# Shaping a minibinder against the toxin RelE

The target is RelE, the toxin of a bacterial addiction module, or toxin-antitoxin pair. The sequence used here may represent a single domain.

Target sequence: MRVISKATLVEFWLRHPASRQALQTWFEDAHHAQWKTPQDIKLRYASASFVAANRVVFNIKGNEFRLVVAVAYRFEALYIKFVGTHAQYDAIDAATVENQP

The binder is a helical miniprotein of 82 residues.

Starting design: DLLMKKMLDFVFYALSGDQHLLAQYFDVLNIIDQIKKHPSRSSRRRLRRATRRANRIVRRMKRKNPLAGRVAEMVVNMVLND

Modelled complex:
Amino acid sequence: MRVISKATLVEFWLRHPASRQALQTWFEDAHHAQWKTPQDIKLRYASASFVAANRVVFNIKGNEFRLVVAVAYRFEALYIKFVGTHAQYDAIDAATVENQP
Amino acid sequence: DLLMKKMLDFVFYALSGDQHLLAQYFDVLNIIDQIKKHPSRSSRRRLRRATRRANRIVRRMKRKNPLAGRVAEMVVNMVLND
């Protein structure tokens, strides 16, 4: 699927090296995936949480990091809305958070 | 739709230098699709707003890459008429 954008993940893992391998694995999975329904995601990521507006919360490296992604299934596009530590995630609303430069 | 997929691939790669603009474009496409698939009593008003936003985004895309902007516009029209 089209990931918008890998640069957001790269900038994060440069500041948080412990996240790099897990985020790279997630990116490669997502880039090569054709997720058509939430079930396709759940089969690959059993711990994923689904929230309003076609948003998915992924657990990255166990519970250390959170990744919030908006999914456009018809258009095969994924929008990185948030990537952070679990503490940073506690300060945001996954249903409404927007990716800020 | 294989044609739409190929058109979106072209737009995505032709405008890959402006990920913010691409994010806005794909976001408005998804909004239009969801409004059409899940009608409500406010659907006509919401669709008009989303269409105006799409037209502004497409105009910005045309300034950056005229061909990619025209293809992006064609996809918006396909989704609107779906």

The site on RelE spans strands carrying R2, I4, Y79 and K81 and a helical segment carrying R74 and F75, so it mixes hydrophobic and charged side chains. Every structure and effect here is predicted, and none is measured. Each trial makes substitutions in the incumbent, the best design so far.

## Trial 1: F12R

If F12R is tested, it should come out far behind the incumbent. Binder F12 rests against target R2 and I4, and with arginine there, no reliable complex is predicted. Replacing the ring with a positive charge beside R2 probably trades packing for repulsion.

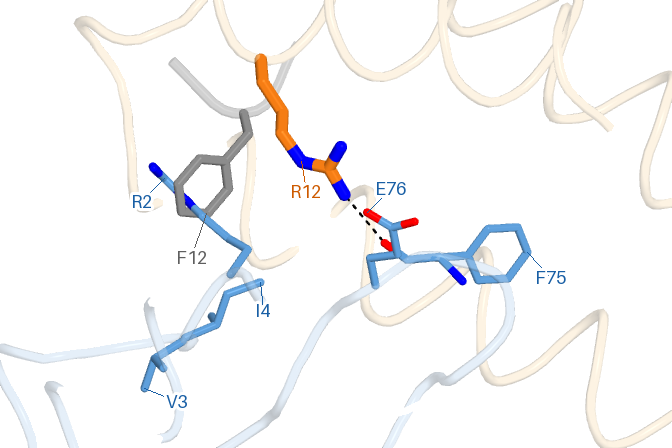
F12R near target R2 and I4, with the old side chain gray, the new one orange and target residues blue. Here and below, any dashes link polar atoms that lie close in one sampled model; the discussion ignores those that don't recur across predictions.

## Trial 2: D27E

Against the incumbent, D27E wins on predicted affinity. Binder D27 makes a backbone hydrogen bond with target Y79, whereas E27 forms a salt bridge with target K81. The extra methylene seems to provide useful reach, despite bringing the charge near target E98. D27E is carried forward.

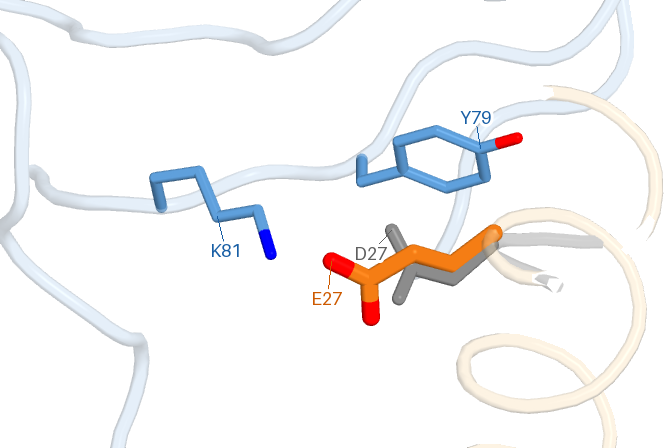
D27E with target Y79 and K81.

## Trial 3: E27W/K37F

With E27W/K37F, predicted affinity is diminished. Tryptophan lies against target A70 and Y79 but gives up the K81 salt bridge. Binder F37 removes a positive charge near target R74 without finding a lasting contact. The lost bridge may outweigh the new packing, though neither substitution is isolated.

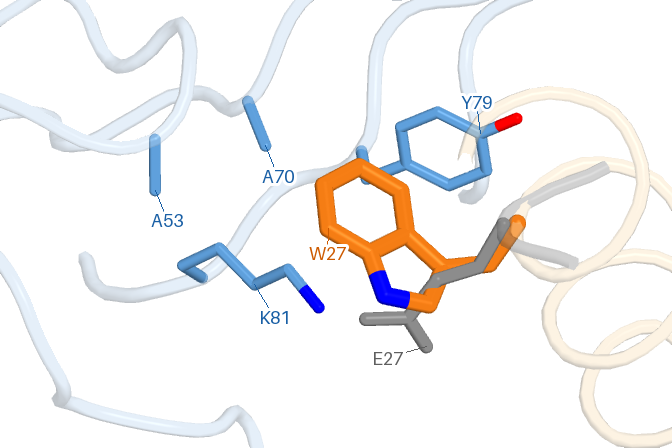
E27W with target A70, Y79 and K81.

## Trial 4: L8R/Q19F

If L8R/Q19F is made, binding is likely to be much poorer. Binder L8 and Q19 contact target F75 and S5 respectively, and the variant cannot be placed with confidence. A charge against F75 or a bulky ring beside the small, polar S5 could be responsible.

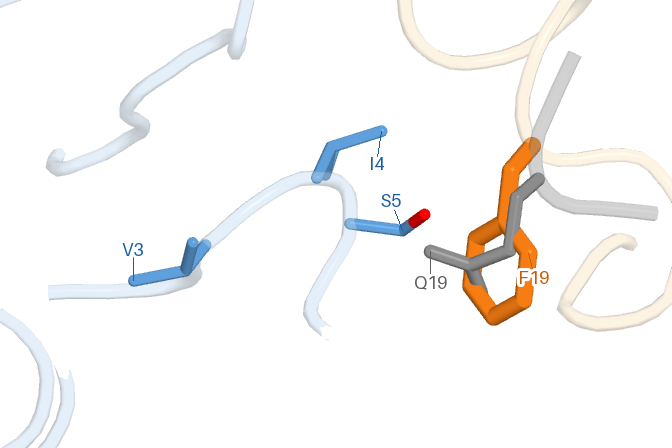
Q19F with target V3, I4 and S5.

## Trial 5: V79F/D82K

V79F/D82K should finish far behind the incumbent. Binder V79 touches target F75, and binder D82 pairs with target R74; the variant has no convincing binding arrangement. Phenylalanine may crowd F75, while lysine would turn attraction to R74 into repulsion.

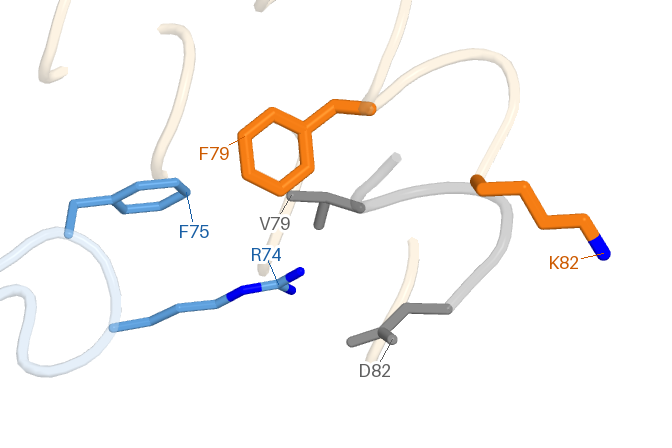
V79F/D82K with target R74 and F75.

## Trial 6: Q19L

Q19L loses to the incumbent on predicted affinity. Binder Q19 sits against target S5, but leucine only grazes I4 and S5. A polar amide seems to suit the serine's surroundings better than a branched hydrocarbon.

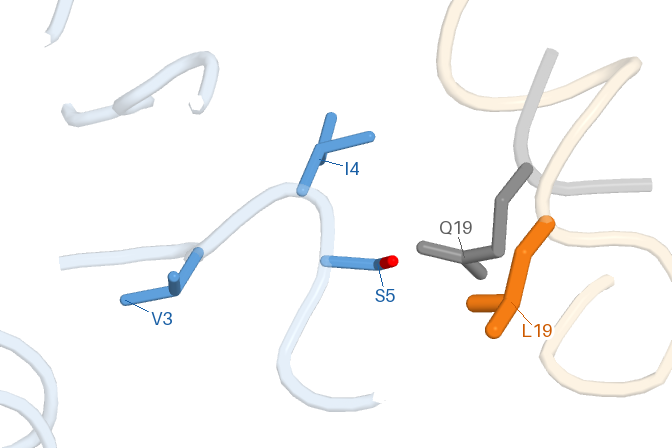
Q19L with target V3, I4 and S5.

## Trial 7: L29P/D33A

Predicted affinity falls sharply with L29P/D33A. Binder L29 and D33 both lean on target F75, and D33 forms a salt bridge with target R74. No dependable complex emerges for the variant. Proline probably distorts the binder's second helix, and alanine cannot replace the charge.

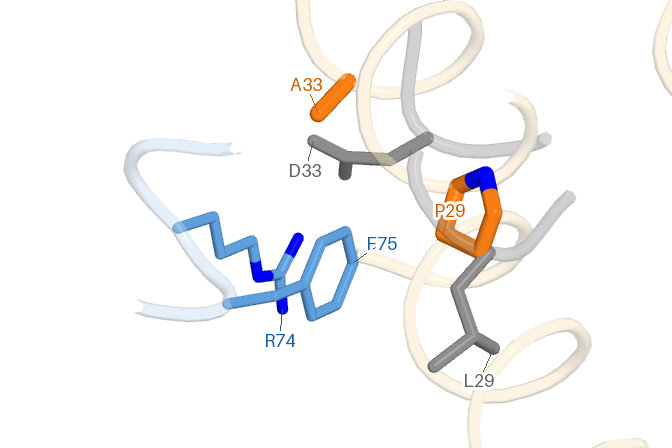
L29P/D33A with target R74 and F75.

## Trial 8: L8D

With L8D, binding is likely to be poorer. Binder L8's hydrophobic contact with target F75 dwindles to a brush with F75 and R2, although binder K5 gains contact with target E76. Together with trial 4, this suggests that position 8 prefers a nonpolar side chain to either charge.

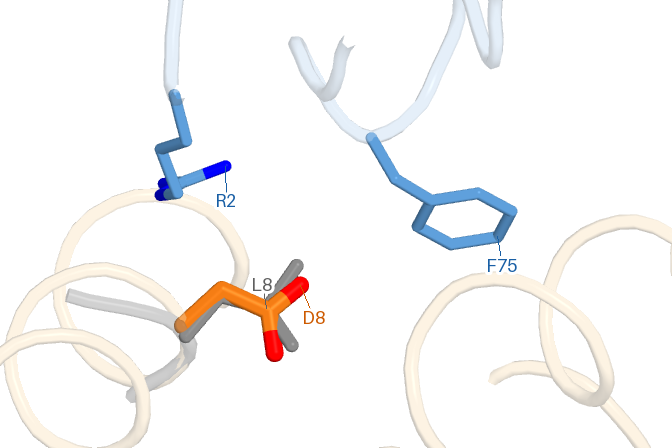
L8D with target R2 and F75.

## Trial 9: F26L/D82E

If tested, F26L/D82E should trail the incumbent. Binder F26 nestles among target R2, I4, F75, A77 and Y79, while leucine retains packing only against R2. Binder K5, L8 and Q19 also lose contacts. Since E82 preserves the salt bridge to target R74, the missing ring is the likelier cause.

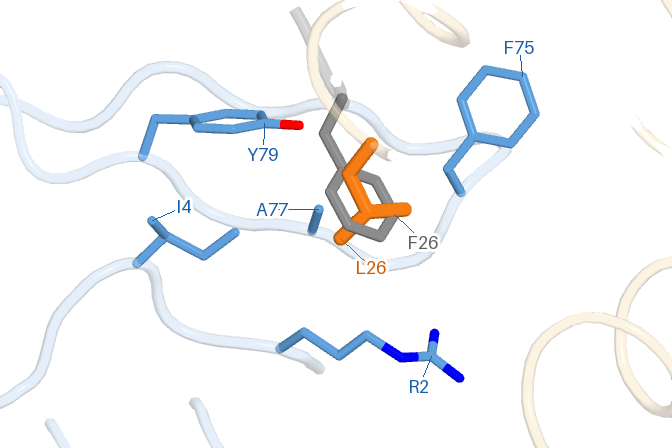
F26L with target R2, I4, F75, A77 and Y79.

## Trial 10: L29Y/D82P

L29Y/D82P loses heavily on predicted affinity. Binder L29 meets target F75 and binder D82 pairs with target R74, but the variant's placement is uncertain. Tyrosine may be too large for leucine's space, and proline offers the arginine no polar side chain.

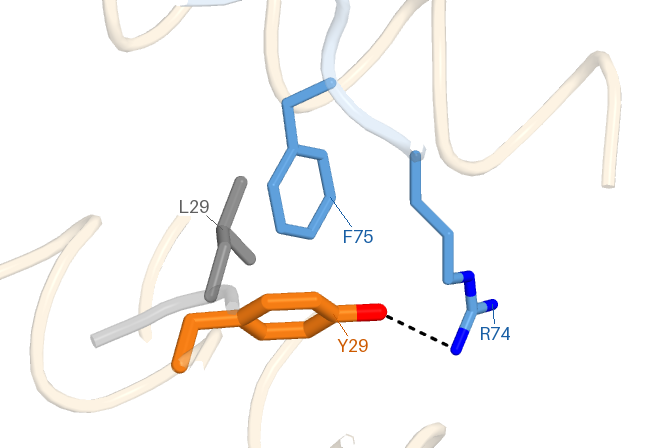
L29Y with target R74 and F75.

## Trial 11: N30I/K37Y

For N30I/K37Y, computed affinity is greatly diminished. Binder position 30 keeps contact with target A72 but loses F75, and Y37 finds no stable partner. Binder H20 and A23 gain contacts, while F26 loses packing against target Y79, as does D33 against R74. The second helix may have shifted unfavorably.

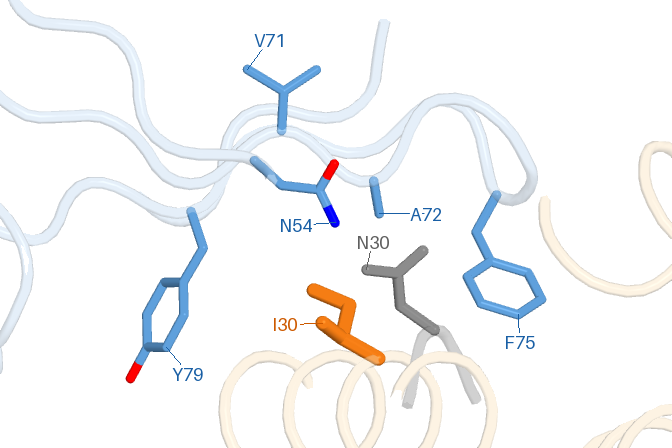
N30I with target A72, F75 and Y79.

## Trial 12: F26E/L29S

If F26E/L29S is made, binding is likely to be far poorer. Both original binder side chains help cover target F75, with F26 also reaching the neighboring strands. The variant yields no trustworthy complex, plausibly because a carboxylate and a small hydroxyl cannot replace that hydrophobic surface.

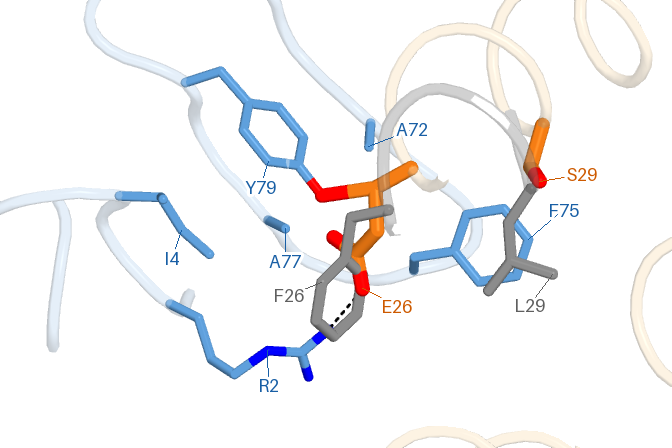
F26E/L29S with target I4, F75, A77 and Y79.

## Trial 13: A23T/D82Q

A23T/D82Q should come out ahead of the incumbent. Binder A23 scarcely reaches target I4 and Y79, whereas the larger threonine settles against Y79. Q82 exchanges the salt bridge to target R74 for a hydrogen bond. Binder Q19 also gains a hydrogen bond to target S5, and binder L22 meets target I4. Closer seating of the second helix may explain the gain, but neither substitution can take sole credit. Both are carried forward.

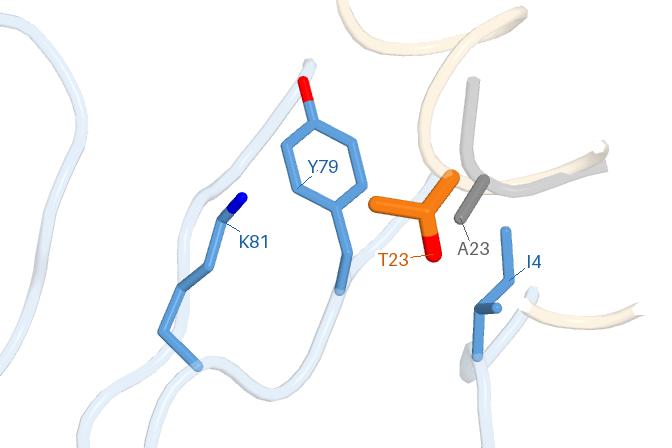
A23T with target I4, Y79 and K81.

## Trial 14: Y25F/M74Q

Against the incumbent, Y25F/M74Q wins on predicted affinity. The binder loses a hydroxyl in its second helix and gains an amide in its fourth. Neither position consistently touches RelE before or after, so the contacts do not explain the result. Both substitutions join the incumbent.

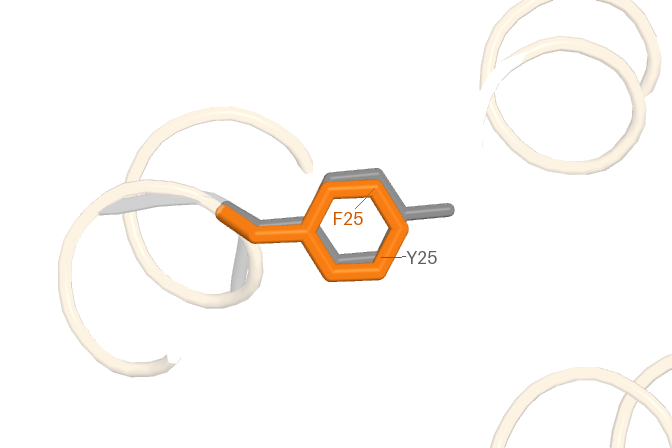
Y25F, with no target residue close enough to draw.

## Trial 15: M4S/N30I

Predicted affinity drops steeply with M4S/N30I. Binder M4 lies against target F75 and binder N30 against target A72; the variant has no reliably modelled fit. Serine lacks methionine's hydrophobic reach, and N30I also features in trial 11's loss, so either could contribute.

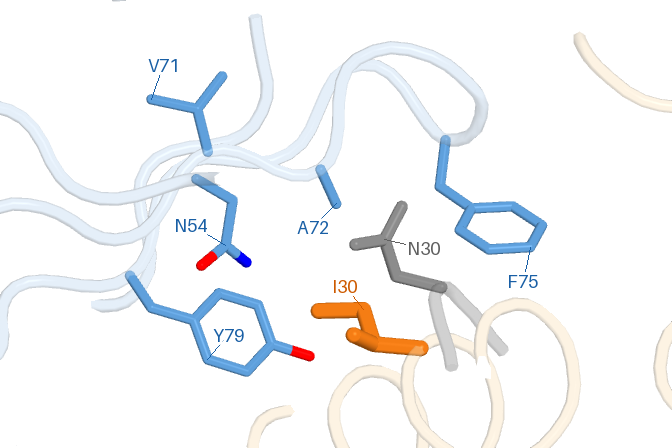
N30I with target N54, A72 and F75.

## Trial 16: D9Y/F12Y

With D9Y/F12Y, binding is likely to be much poorer. Binder position 9 swaps its salt bridge with target R2 for a hydrogen bond to E76. Position 12 keeps R2 but loses target V3 and I4, and binder Q19 loses its hydrogen bonds to target S5 and T8. The missing charge, a hydroxyl beside hydrophobic residues, or both may loosen this region.

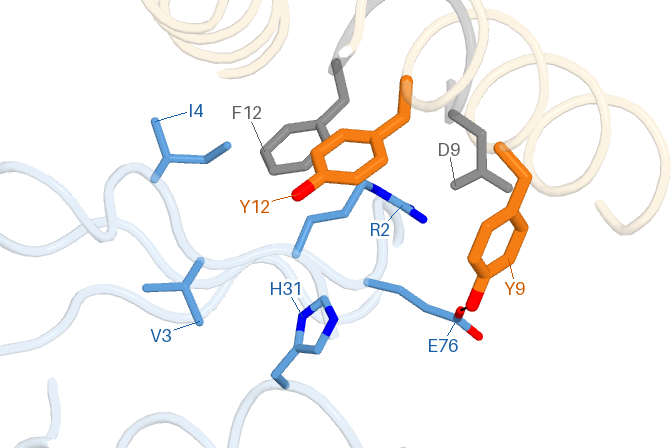
D9Y/F12Y with target R2, V3, I4 and E76.

## Trial 17: F26Y

If F26Y is tested, it should land far behind the incumbent. Tyrosine keeps the same packing partners and adds a backbone hydrogen bond with target Y79, so the contacts do not account for the loss. One possibility is the cost of stripping water from its hydroxyl.

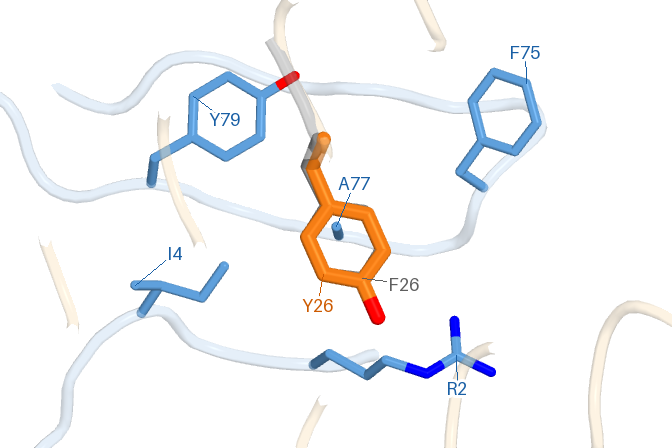
F26Y with target R2, I4, F75, A77 and Y79.

## Trial 18: T23R/N30E

T23R/N30E loses by a wide margin on predicted affinity. Binder position 23 moves from target Y79 to I4, while E30 only skims target A72, where asparagine was seated. Binder Q19 loses its hydrogen bonds, and F12 loses target V3. Long, charged side chains may keep the second helix from lying close.

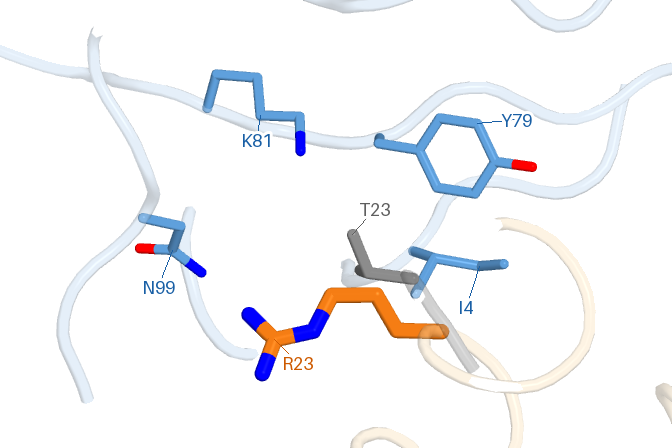
T23R with target I4, Y79 and K81.

## What RelE wants from a binder

The best design carries A23T/Y25F/D27E/M74Q/D82Q. Its interface is modelled with confidence, and it is predicted to bind far better than the starting design.

Final design: DLLMKKMLDFVFYALSGDQHLLTQFFEVLNIIDQIKKHPSRSSRRRLRRATRRANRIVRRMKRKNPLAGRVAEQVVNMVLNQ

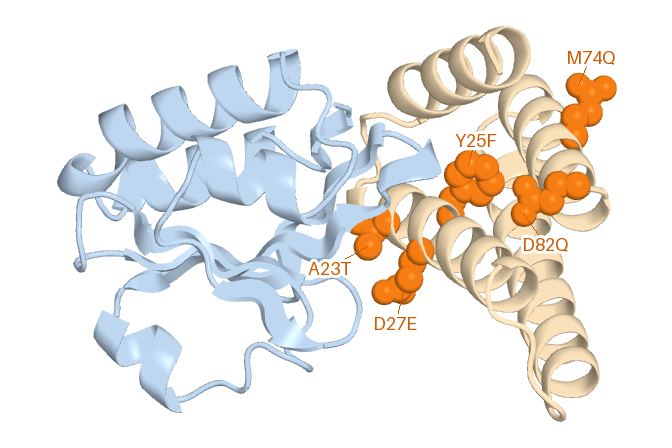
The final complex, with RelE pale blue, the binder pale orange and side chains that differ from the start as orange spheres.

The predictions favor a hydrophobic center, with phenylalanines at binder positions 12 and 26 against target R2 and I4, and binder M4, L8, L29 and V79 around target F75. Single substitutions support the choices at 8, 12 and 26; evidence for the others comes from pairs.

Around that center, they favor polar side chains of suitable length: binder E27 for target K81, Q19 for S5 and T8, and, less certainly, D9 for R2 and D33 for R74. Compact T23 and N30 suit the second helix, and neutral Q82 can still engage target R74. Binder F25 and Q74 are favored as a pair despite having no steady target contact.

The predictions argue against charges in the hydrophobic center, even an added hydroxyl at binder position 26, and hydrophobic replacements for Q19. Paired substitutions also suggest avoiding proline within the second helix and long, charged residues at 23 and 30.